# Supplementary Note: Sequence Changes at the Interface Between a Two-Helix Minibinder and a TOBE Domain

## The two chains and the site

The target is a TOBE domain-containing protein from unclassified Zunongwangia, and the chain shown may be one domain of it. The binder is a 78-residue minibinder. Residues are numbered along each chain as shown.

Target sequence: MNTLKGEISAIHSSGSLSMLSILVKGLQLKVIVVETPETASYLRTGKEINLLFKETEVILACGPFSAISIENRIPGTIIKILQGELLSEIKISTLQGEITAVIANTAIEELQLSKNTEVIVMVKSNEIMLSE

Starting binder sequence: NNKEREKEKRETKKYIKLVKKQIKKAKKAIKEKEKMLASGKVKGAEKTQIEIELAMLKALLGSYQWFLKSFKAKLASL

A model of the two together, with the target as the first chain:
Amino acid sequence: MNTLKGEISAIHSSGSLSMLSILVKGLQLKVIVVETPETASYLRTGKEINLLFKETEVILACGPFSAISIENRIPGTIIKILQGELLSEIKISTLQGEITAVIANTAIEELQLSKNTEVIVMVKSNEIMLSE
Amino acid sequence: NNKEREKEKRETKKYIKLVKKQIKKAKKAIKEKEKMLASGKVKGAEKTQIEIELAMLKALLGSYQWFLKSFKAKLASL
């Protein structure tokens, strides 16, 4: 389980959903929740909050790419690869914290990922859970 | 050691409680949106907005159910 710590910096609500902007060590991350300021008292700007997301929901990109719709993009460097038979566990160092990804071996080969490769860690706003 | 294991148990139980609340909220919101669509009273751009919201609510529900399964498995291993 990945955990980052940040502060709620903006809240935009529609219906039963809220899109949150969360400041994590200089980077704005987006999280969508099934709560509004009217239904959850913790939804306030300035609130310290933990962001939780699974290693299997992390996408890695490297090299130049066209625009992409994934809201959360965290620059980092691969520091370790623990190879399995089909999947590998990848440790990425970022300014926001260490992030673990579980990536298919075929993708690692295609992207030529190795220790010290610079990557962009990506995670969708609907794959992040909040904890106070 | 036992202190670290007990801390991890407490955190995992906290996460289980939190995600169960999110599942309940998501299910309630889904029911409400499905009722609105079934009424036939919502049309045009408003219907489209509710359909988009419903798709996201179902995605969030699926994500929360996966978190719950993961936290329960972790707790059982501790």
């Amino acid at each position: 389980m990945n955990t980052l710590k940040g502060e709620i910096s903006a809240i935009h609500s529609s219906g039963s959903l809220s899109m949150l902007s969360i400041l994590v060590k200089g980077l704005q991350l987006k999280v969508i929740v099934v709560e509004t300021p009217e239904t959850a008292s913790y939804l306030r700007t300035g609130k310290e909050i933990n962001l939780l997301f699974k290693e299997t929901e992390v996408i890695l990109a490297c090299g130049p790419f066209s625009a992409i719709s994934i809201e959360n993009r965290i620059p980092g460097t691969i520091i370790k690869i623990l190879q399995g038979e089909l999947l590998s566990e990848i440790k990425i160092s970022t300014l926001q914290g260490e992030i673990t990804a579980v990536i298919a071996n075929t993708a690692i080969e295609e992207l030529q990922l190795s220790k010290n490769t610079e990557v962009i860690v990506m995670v969708k706003s609907n794959e992040i859970m909040l904890s106070e | 050691n036992n202190k670290e294991r007990e801390k991890e148990k407490r955190e995992t139980k906290k996460y289980i409680k939190l995600v169960k609340k999110q599942i309940k909220k998501a299910k309630k919101a889904i029911k409400e949106k499905e009722k609105m669509l079934a009424s036939g009273k919502v049309k045009g751009a408003e219907k489209t907005q509710i359909e988009i919201e419903l798709a996201m609510l179902k995605a969030l529900l699926g994500s929360y159910q996966w978190f719950l399964k993961s936290f329960k498995a972790k707790l059982a291993s501790l």

All structures and all effects on binding described here were computed, not measured in an experiment. Whether any of these designs binds in reality is unknown.

The site on the target combined a greasy surface with a polar rim. L17, I32, V33, V34, L52, F53 and M129 lay in strands and supplied most of the hydrophobic area, with M1 adding to it from a loop. Around them were S14, G15, S16, E35, K54, N126, E127, S131 and E132, which offered charges, hydroxyls and exposed backbone.

Two binder helices covered this site in the starting model. On helix 1, Y15, L18 and V19 packed near the target's M129 and S131, K14 hydrogen-bonded to the backbone of E132, and Q22 and K25 both engaged E35. On helix 2, M56, L57 and L60 lay over the target's L17, I32 and V34, F67 and F71 covered M1 and M129, and E53 hydrogen-bonded to S16. Each variant below was built on the best design so far and compared with it.

## Helix 2 across the greasy strands

The first variant carried S70F, near the end of the binder's helix 2. It was inferior by the score, and the starting design was kept. S70 had hydrogen-bonded to the target's K54; F70 lost that bond and packed on M1 instead. Binder residue S63 also lost its hydrogen bonds to N126 and E127. A likely reason is that one more aromatic contact with M1 did not repay the lost polar ones.

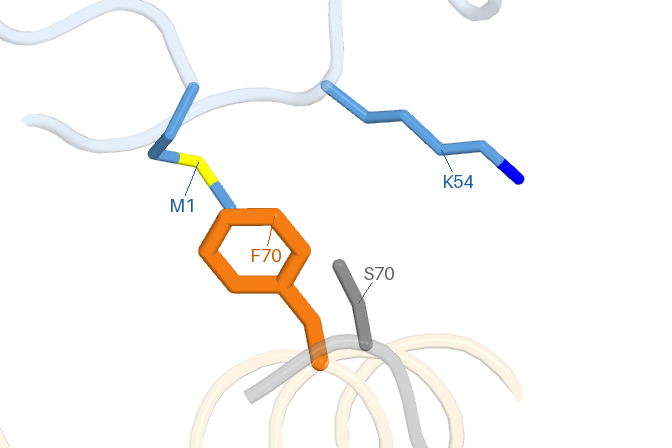
Close-up of S70F, with the old side chain in gray, the new one in orange, and the target's M1 and K54 in blue. Dashes in these pictures mark polar contacts in a single prediction; some don't hold up in repeat predictions, and the text doesn't count them.

The next variant joined Y15E on helix 1 to L60M on helix 2. The pair was predicted to bind more weakly, and it was not carried forward. Y15 had packed on the target's L52 and S131, whereas E15 kept only a hydrogen bond to S131. M60 still covered I32 and added L17, V33 and V34, but left N126. The loss of an aromatic ring beside L52 may have mattered, though the two mutations were not separated.

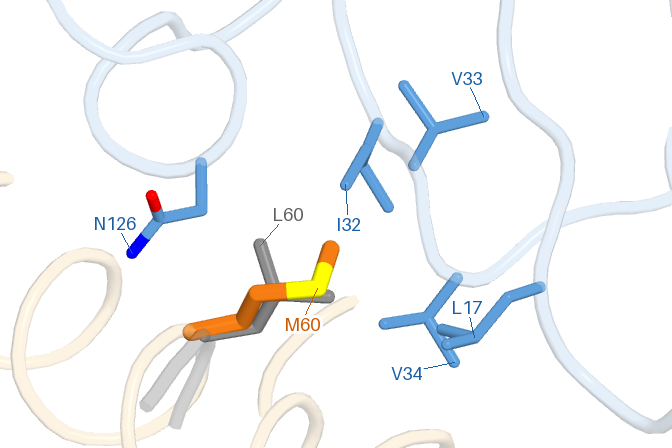
Close-up of L60M, with the target's L17, I32, V33, V34 and N126.

F67E placed an acid at the center of the aromatic patch on helix 2. It was predicted to destabilize the complex by a large margin, so the best design so far was unchanged. F67 had packed on the target's M1, L52, F53 and M129. E67 gave up all four, formed a salt bridge with K54 and sat close to E127, which has the same charge. The probable cause is that a charged side chain could not replace a ring on a greasy surface, even with a lysine at hand.

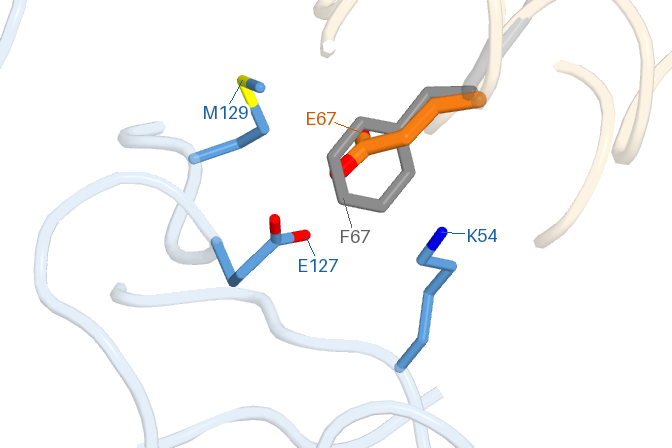
Close-up of F67E, with the old binder laid onto the new pose and the target's K54, E127 and M129 shown.

E11Q and L57A were then tried together. The variant was predicted to be neutral and was not adopted. Residue 11 had no steady contact before the change and only grazed the target's E132 after it. L57 had packed on L17 and V34, and A57 reached neither. Elsewhere, E53 exchanged its hydrogen bond to the backbone of S16 for one to S14, and L60 gained packing on V33. Such shifts may have offset the lost leucine, but the pair leaves each mutation's own effect open.

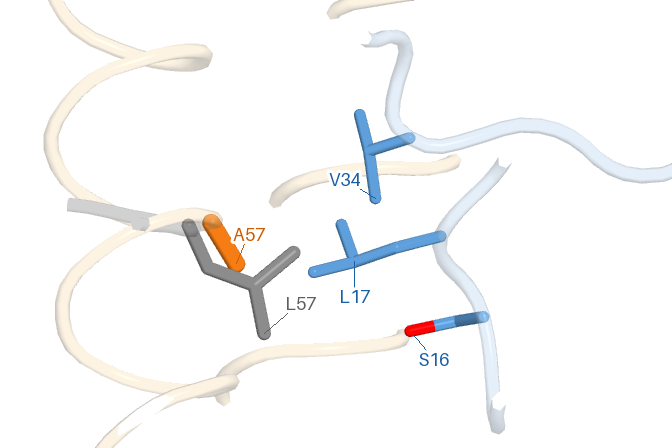
Close-up of L57A, with the target's S16, L17 and V34.

E53L exchanged an acid for a greasy side chain of similar size. It was expected to reduce affinity greatly, and E53 stayed. The glutamate had packed on the target's G15 and L17 and hydrogen-bonded to both the side chain and the backbone of S16. L53 kept only a marginal contact with L17. Leucine cannot form such side-chain hydrogen bonds, which probably accounts for much of the drop.

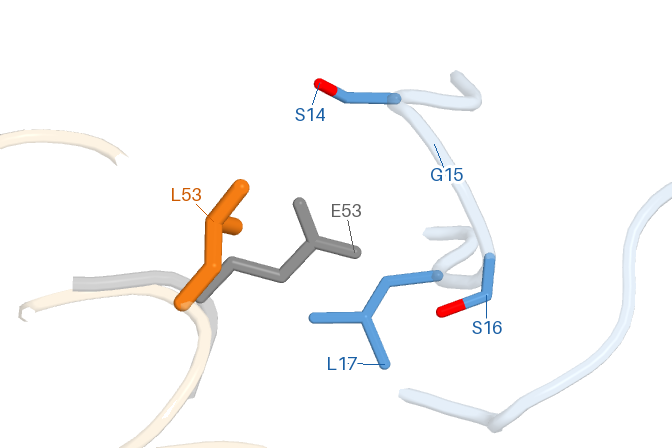
Close-up of E53L, with the target's S14, G15, S16 and L17.

A59Q lengthened a small side chain on helix 2. The variant was predicted to be deleterious, and A59 was retained. Both the alanine and the glutamine made only a faint contact with the target's N126, and no other contact changed. The contacts therefore do not explain the result.

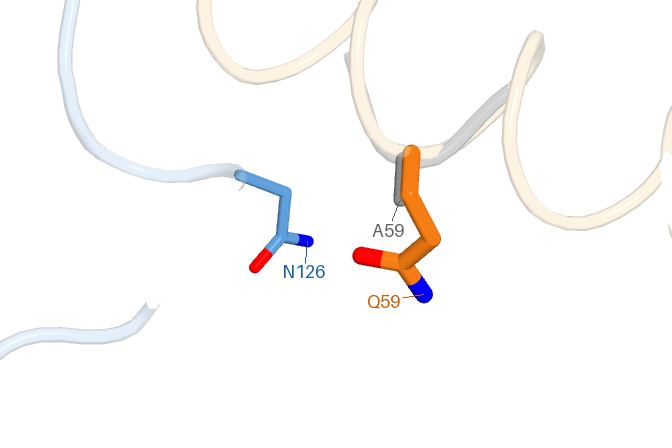
Close-up of A59Q, with the target's N126.

L57A returned in the next variant, this time beside F67V. The combination was far inferior by the score and was dropped. A57 again lost the packing on the target's L17 and V34. V67 lost M1, L52, F53 and M129, and rested on K54 instead. K14 and S63 also lost their hydrogen bonds to the backbones of E132 and N126. Since L57A had been tolerated alongside E11Q, the smaller, non-aromatic side chain at 67 is the likelier source of the loss, although F67V was never tested alone.

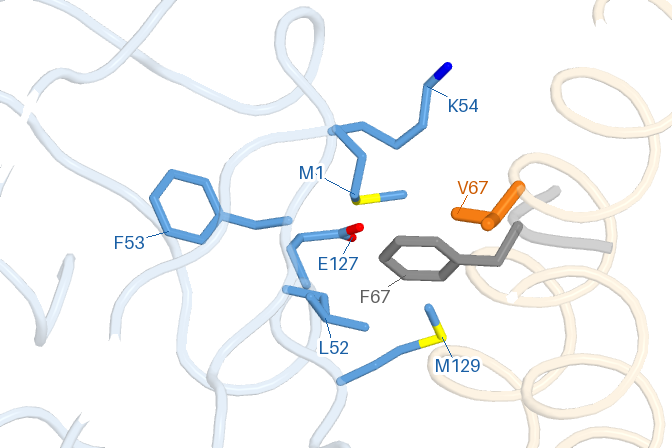
Close-up of F67V, with the target's M1, L52, F53, K54, E127 and M129.

## The rim at S131 and E132, and the sites around it

L18E put an acid on helix 1, facing the end of the target chain. It was predicted to bind more tightly, a plain gain, and it became the best design so far. L18 had packed on the target's M129 and S131. E18 gave up M129, kept its packing on S131, and added hydrogen bonds to S131 and to the backbone of E132. A polar side chain probably suited this polar rim better than leucine did.

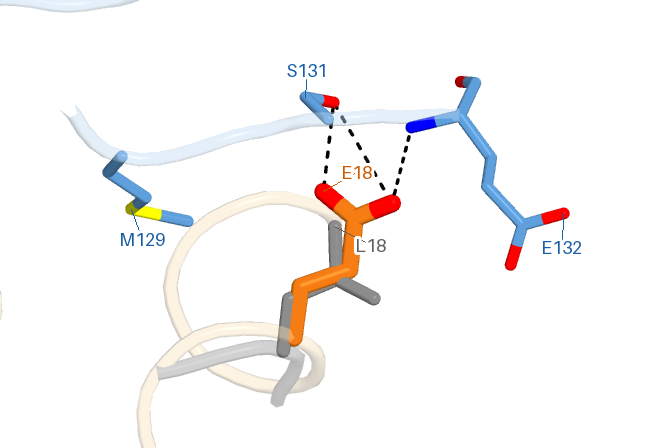
Close-up of L18E, with the target's M129, S131 and E132.

F71Y, tested with E18 in place, added a single hydroxyl to an aromatic ring on helix 2. It was predicted to destabilize the complex strongly, so F71 remained. The phenylalanine had packed on the target's M1, L52 and M129, while Y71 touched only M1. The added polarity may have been poorly suited to a patch made of greasy side chains.

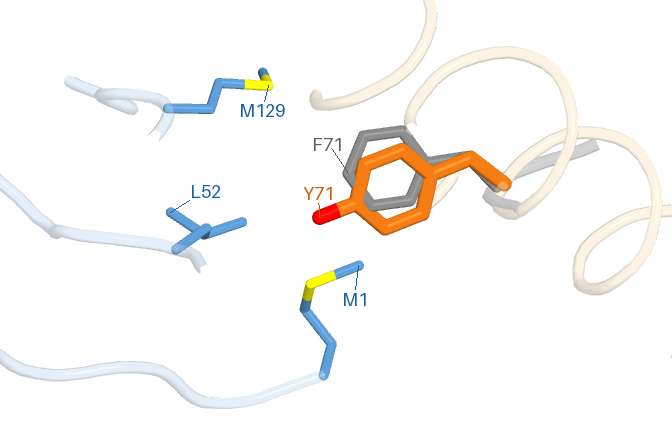
Close-up of F71Y, with the target's M1, L52 and M129.

Q22V changed a polar residue on helix 1 to a small hydrophobic one. The score barely moved, so the mutation was predicted to be neutral and was not carried forward. Q22 had packed on the target's E35 and hydrogen-bonded to it; V22 made only light contact with V34 and E35. Binder residue Y64 gained packing on V34, which may have compensated for the missing hydrogen bond.

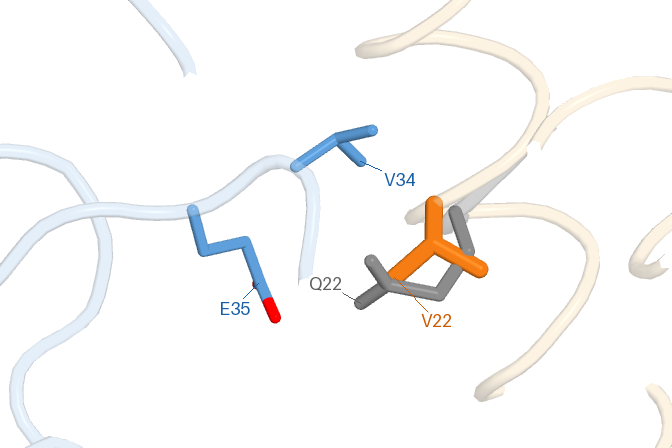
Close-up of Q22V, with the target's V34 and E35.

K14Y on helix 1 was paired with Q49Y on helix 2. Together they were expected to reduce affinity severely, and neither was kept. K14 had hydrogen-bonded to the backbone of the target's E132, and Y14 merely packed on that residue. Q49 had touched S14 lightly, and Y49 had no steady contact. Losing a positive charge beside E132 may have contributed, but the variant cannot divide the blame.

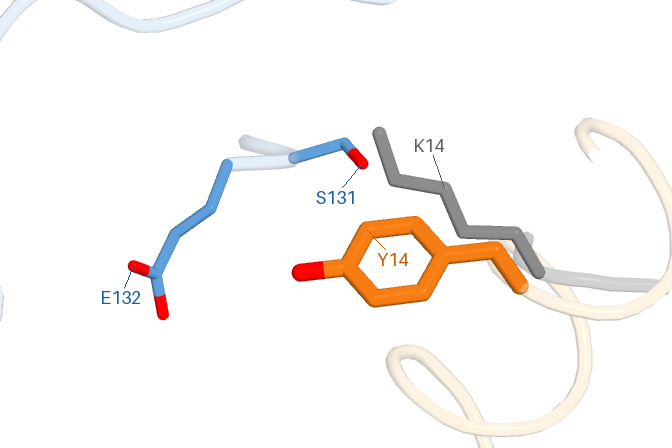
Close-up of K14Y, with the target's S131 and E132.

Y15F was combined with E18R, which reversed the charge at the newly changed position 18. The variant was predicted to bind far more weakly, and the best design so far kept Y15 and E18. F15 held on to the target's S131 but lost L52. R18 left S131 and E132, forming a salt bridge with E35, a hydrogen bond and packing with Y42, and a hydrogen bond to the backbone of L130. K14 also lost its hydrogen bond to the backbone of E132. R18 had plenty of polar partners, so the result may reflect where those contacts lay rather than how many there were.

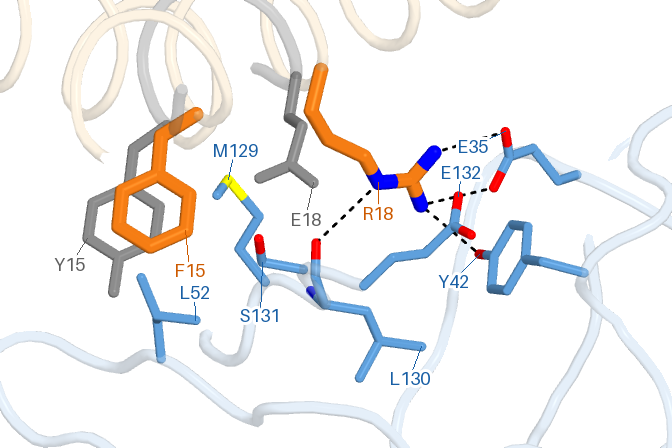
Close-up of E18R and Y15F, with the target's E35, Y42, L52, M129, L130, S131 and E132.

## Between L17 and the E35 edge

L57V trimmed a leucine on helix 2 by one carbon. It was predicted to be neutral, and L57 stayed. Both side chains packed on the target's L17 and V34. Binder residue E53 moved one hydrogen bond from the backbone of S16 to S14. With the greasy contacts preserved, a small change in size was probably easy to absorb.

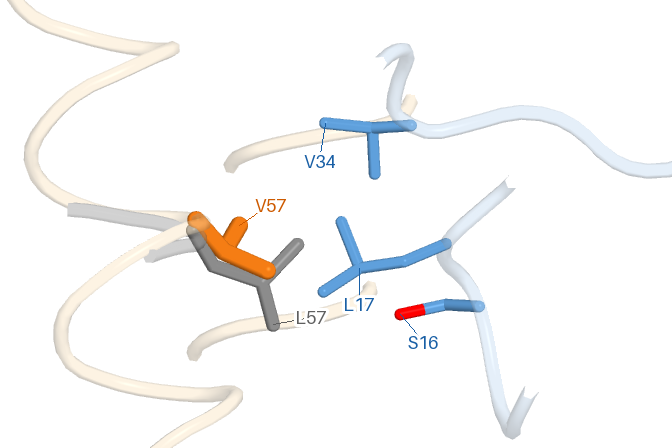
Close-up of L57V, with the target's S16, L17 and V34.

M56R introduced a positive charge one position earlier. The variant was far inferior by the score and went no further. M56 had packed on the target's L17, I32 and N126, while R56 kept only L17. Charge is costly to bury against side chains such as I32, which is the likely reason for so large a loss.

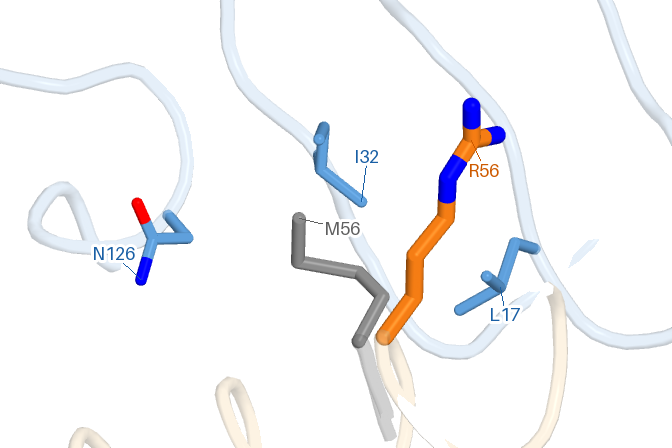
Close-up of M56R, with the target's L17, I32 and N126.

K25A, at the E35 edge, was tried with L60R, in the middle of helix 2. This pair was predicted to be strongly deleterious and was rejected. K25 had packed on the target's E35 and formed a salt bridge with it; A25 had no steady contact. R60 exchanged leucine's packing on I32, V34 and N126 for hydrogen bonds to the backbones of I32, N126 and I128. Q22 lost its hydrogen bond to E35 as well. Lost charge pairing at one site and lost greasy packing at the other could each have contributed.

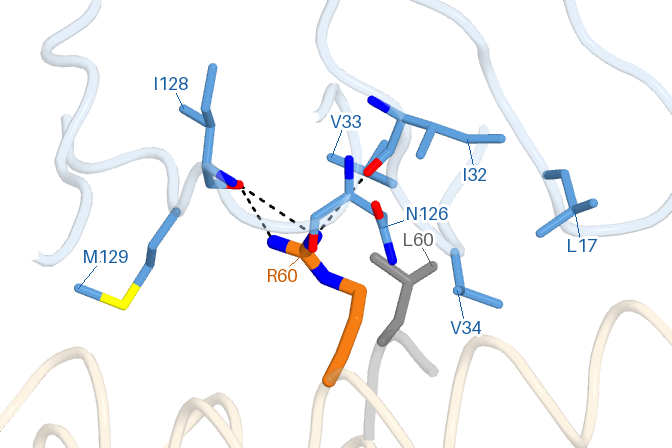
Close-up of L60R, with the target's L17, I32, V33, V34, N126, I128 and M129.

K25E was joined to M56L. The variant was predicted to bind more weakly, and both original residues were retained. E25 lost the salt bridge with the target's E35 and packed on V34, while binder residue K21 took up a salt bridge with E35. L56 still packed on L17 and I32 but no longer on N126. An acid is an awkward neighbor for E35, which may explain part of the loss, but the change at 56 came with it.

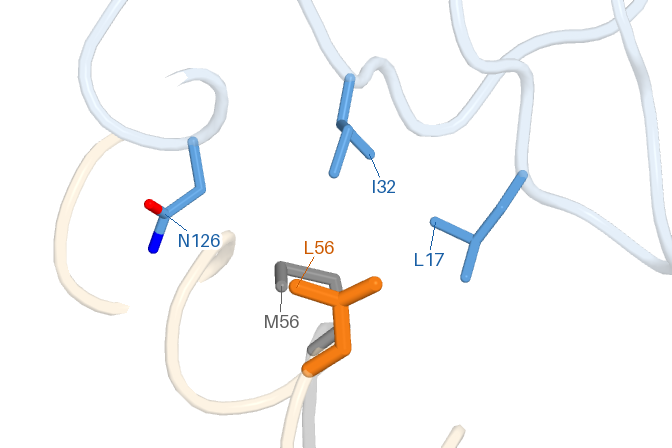
Close-up of M56L, with the target's L17, I32 and N126.

Q22K and K25L altered both helix 1 positions that faced E35. The pair was predicted to stabilize the complex, a plain improvement, and it became the best design so far. K22 formed a salt bridge with the target's E35, packed on M129 and hydrogen-bonded to the backbone of L130. L25 gave up the old salt bridge and packed on V34 and E35. The pair apparently kept a positive charge for E35 while placing a greasy side chain beside V34. The share due to each mutation is unknown.

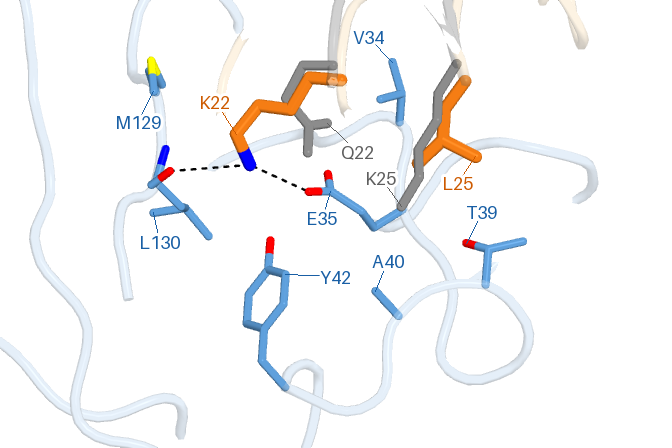
Close-up of Q22K and K25L, with the target's V34, E35, T39, A40, Y42, M129 and L130.

E32K reversed a charge farther along helix 1. It was predicted to be neutral and was not adopted. Neither the glutamate nor the lysine had a steady contact with the target, and no other contact changed. Distance from the surface probably explains the indifference.

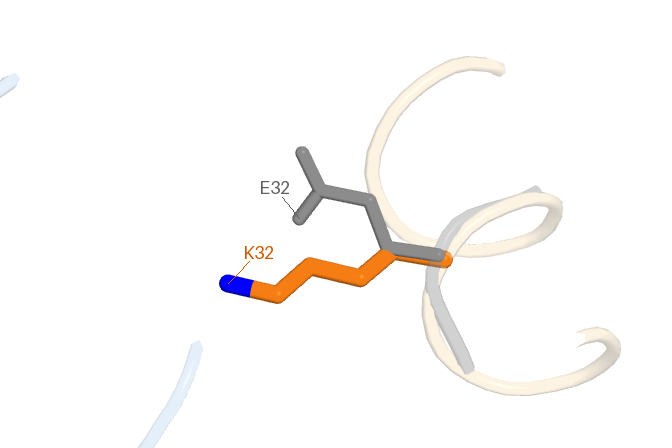
Close-up of E32K, where no target residue is close enough to be drawn.

L60F placed a larger, aromatic side chain in the middle of helix 2. It was inferior by the score, and L60 was kept. F60 held the leucine's contacts with the target's I32, V34 and N126 and added L17. Its neighbors gave ground, however: L25 lost V34, and M56 lost I32 and N126. The ring was probably too bulky for a space these side chains already shared.

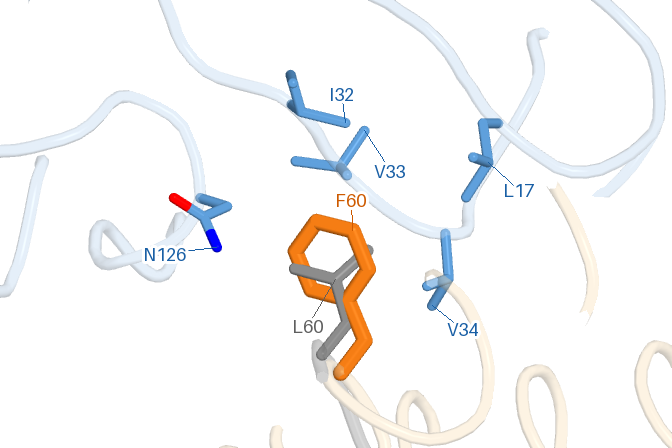
Close-up of L60F, with the target's L17, I32, V33, V34 and N126.

## The best design overall

The best design overall carried L18E, Q22K and K25L, and it was predicted to bind far more tightly than the starting design. Its modelled interface was a confident one. E18 held the target's S131 and the backbone of E132, despite the like charge of E132 nearby. K22 paired with E35, and L25 covered V34. On helix 2, E53, M56, L60, F67 and F71 remained as they began.

Final binder sequence: NNKEREKEKRETKKYIKEVKKKIKLAKKAIKEKEKMLASGKVKGAEKTQIEIELAMLKALLGSYQWFLKSFKAKLASL

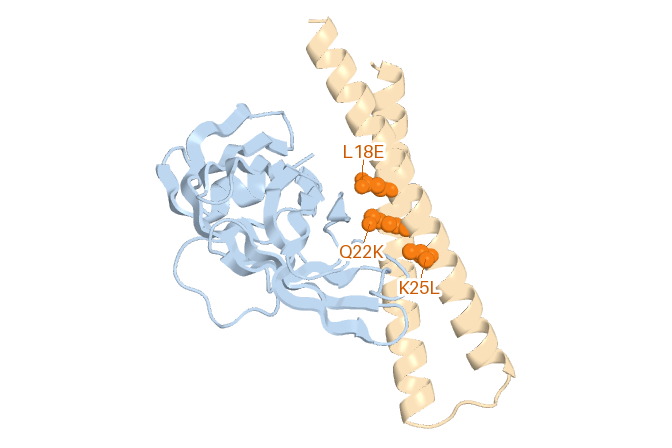
The whole final complex, with the target in pale blue, the binder in pale orange, and the side chains that differ from the start as orange spheres.

## What this target wants from a binder

The predictions favored a greasy, well-fitted helix 2. Position 67 called for a large aromatic side chain against the target's M1, L52, F53 and M129: glutamate failed there, and valine did so in company with L57A. Position 71 favored phenylalanine, and even tyrosine was costly. Position 56 favored methionine over the target's L17 and I32, with arginine clearly unsuitable and leucine unresolved. At 60, leucine fared better than phenylalanine; methionine and arginine appeared only in losing pairs. Position 57 was more forgiving, since valine was neutral and alanine was tolerated in one pair.

The polar rim called for specific partners. E53 was strongly favored for its hydrogen bonds to the target's S16, and glutamate at 18 was preferred to leucine beside S131 and E132. Lysine at 14 and tyrosine at 15 also looked worth keeping, although every test of them included a second mutation. Near E35, the best-predicted arrangement was lysine at 22 with leucine at 25, a benefit established only for the pair.

The predictions advised against placing charges over I32 or M129, swapping E53 for a greasy residue, or adding bulk where neighboring side chains already fill the space. They also advised against judging a mutation by its new contacts alone, since F60 and R18 both gained partners in variants that were predicted to bind more weakly.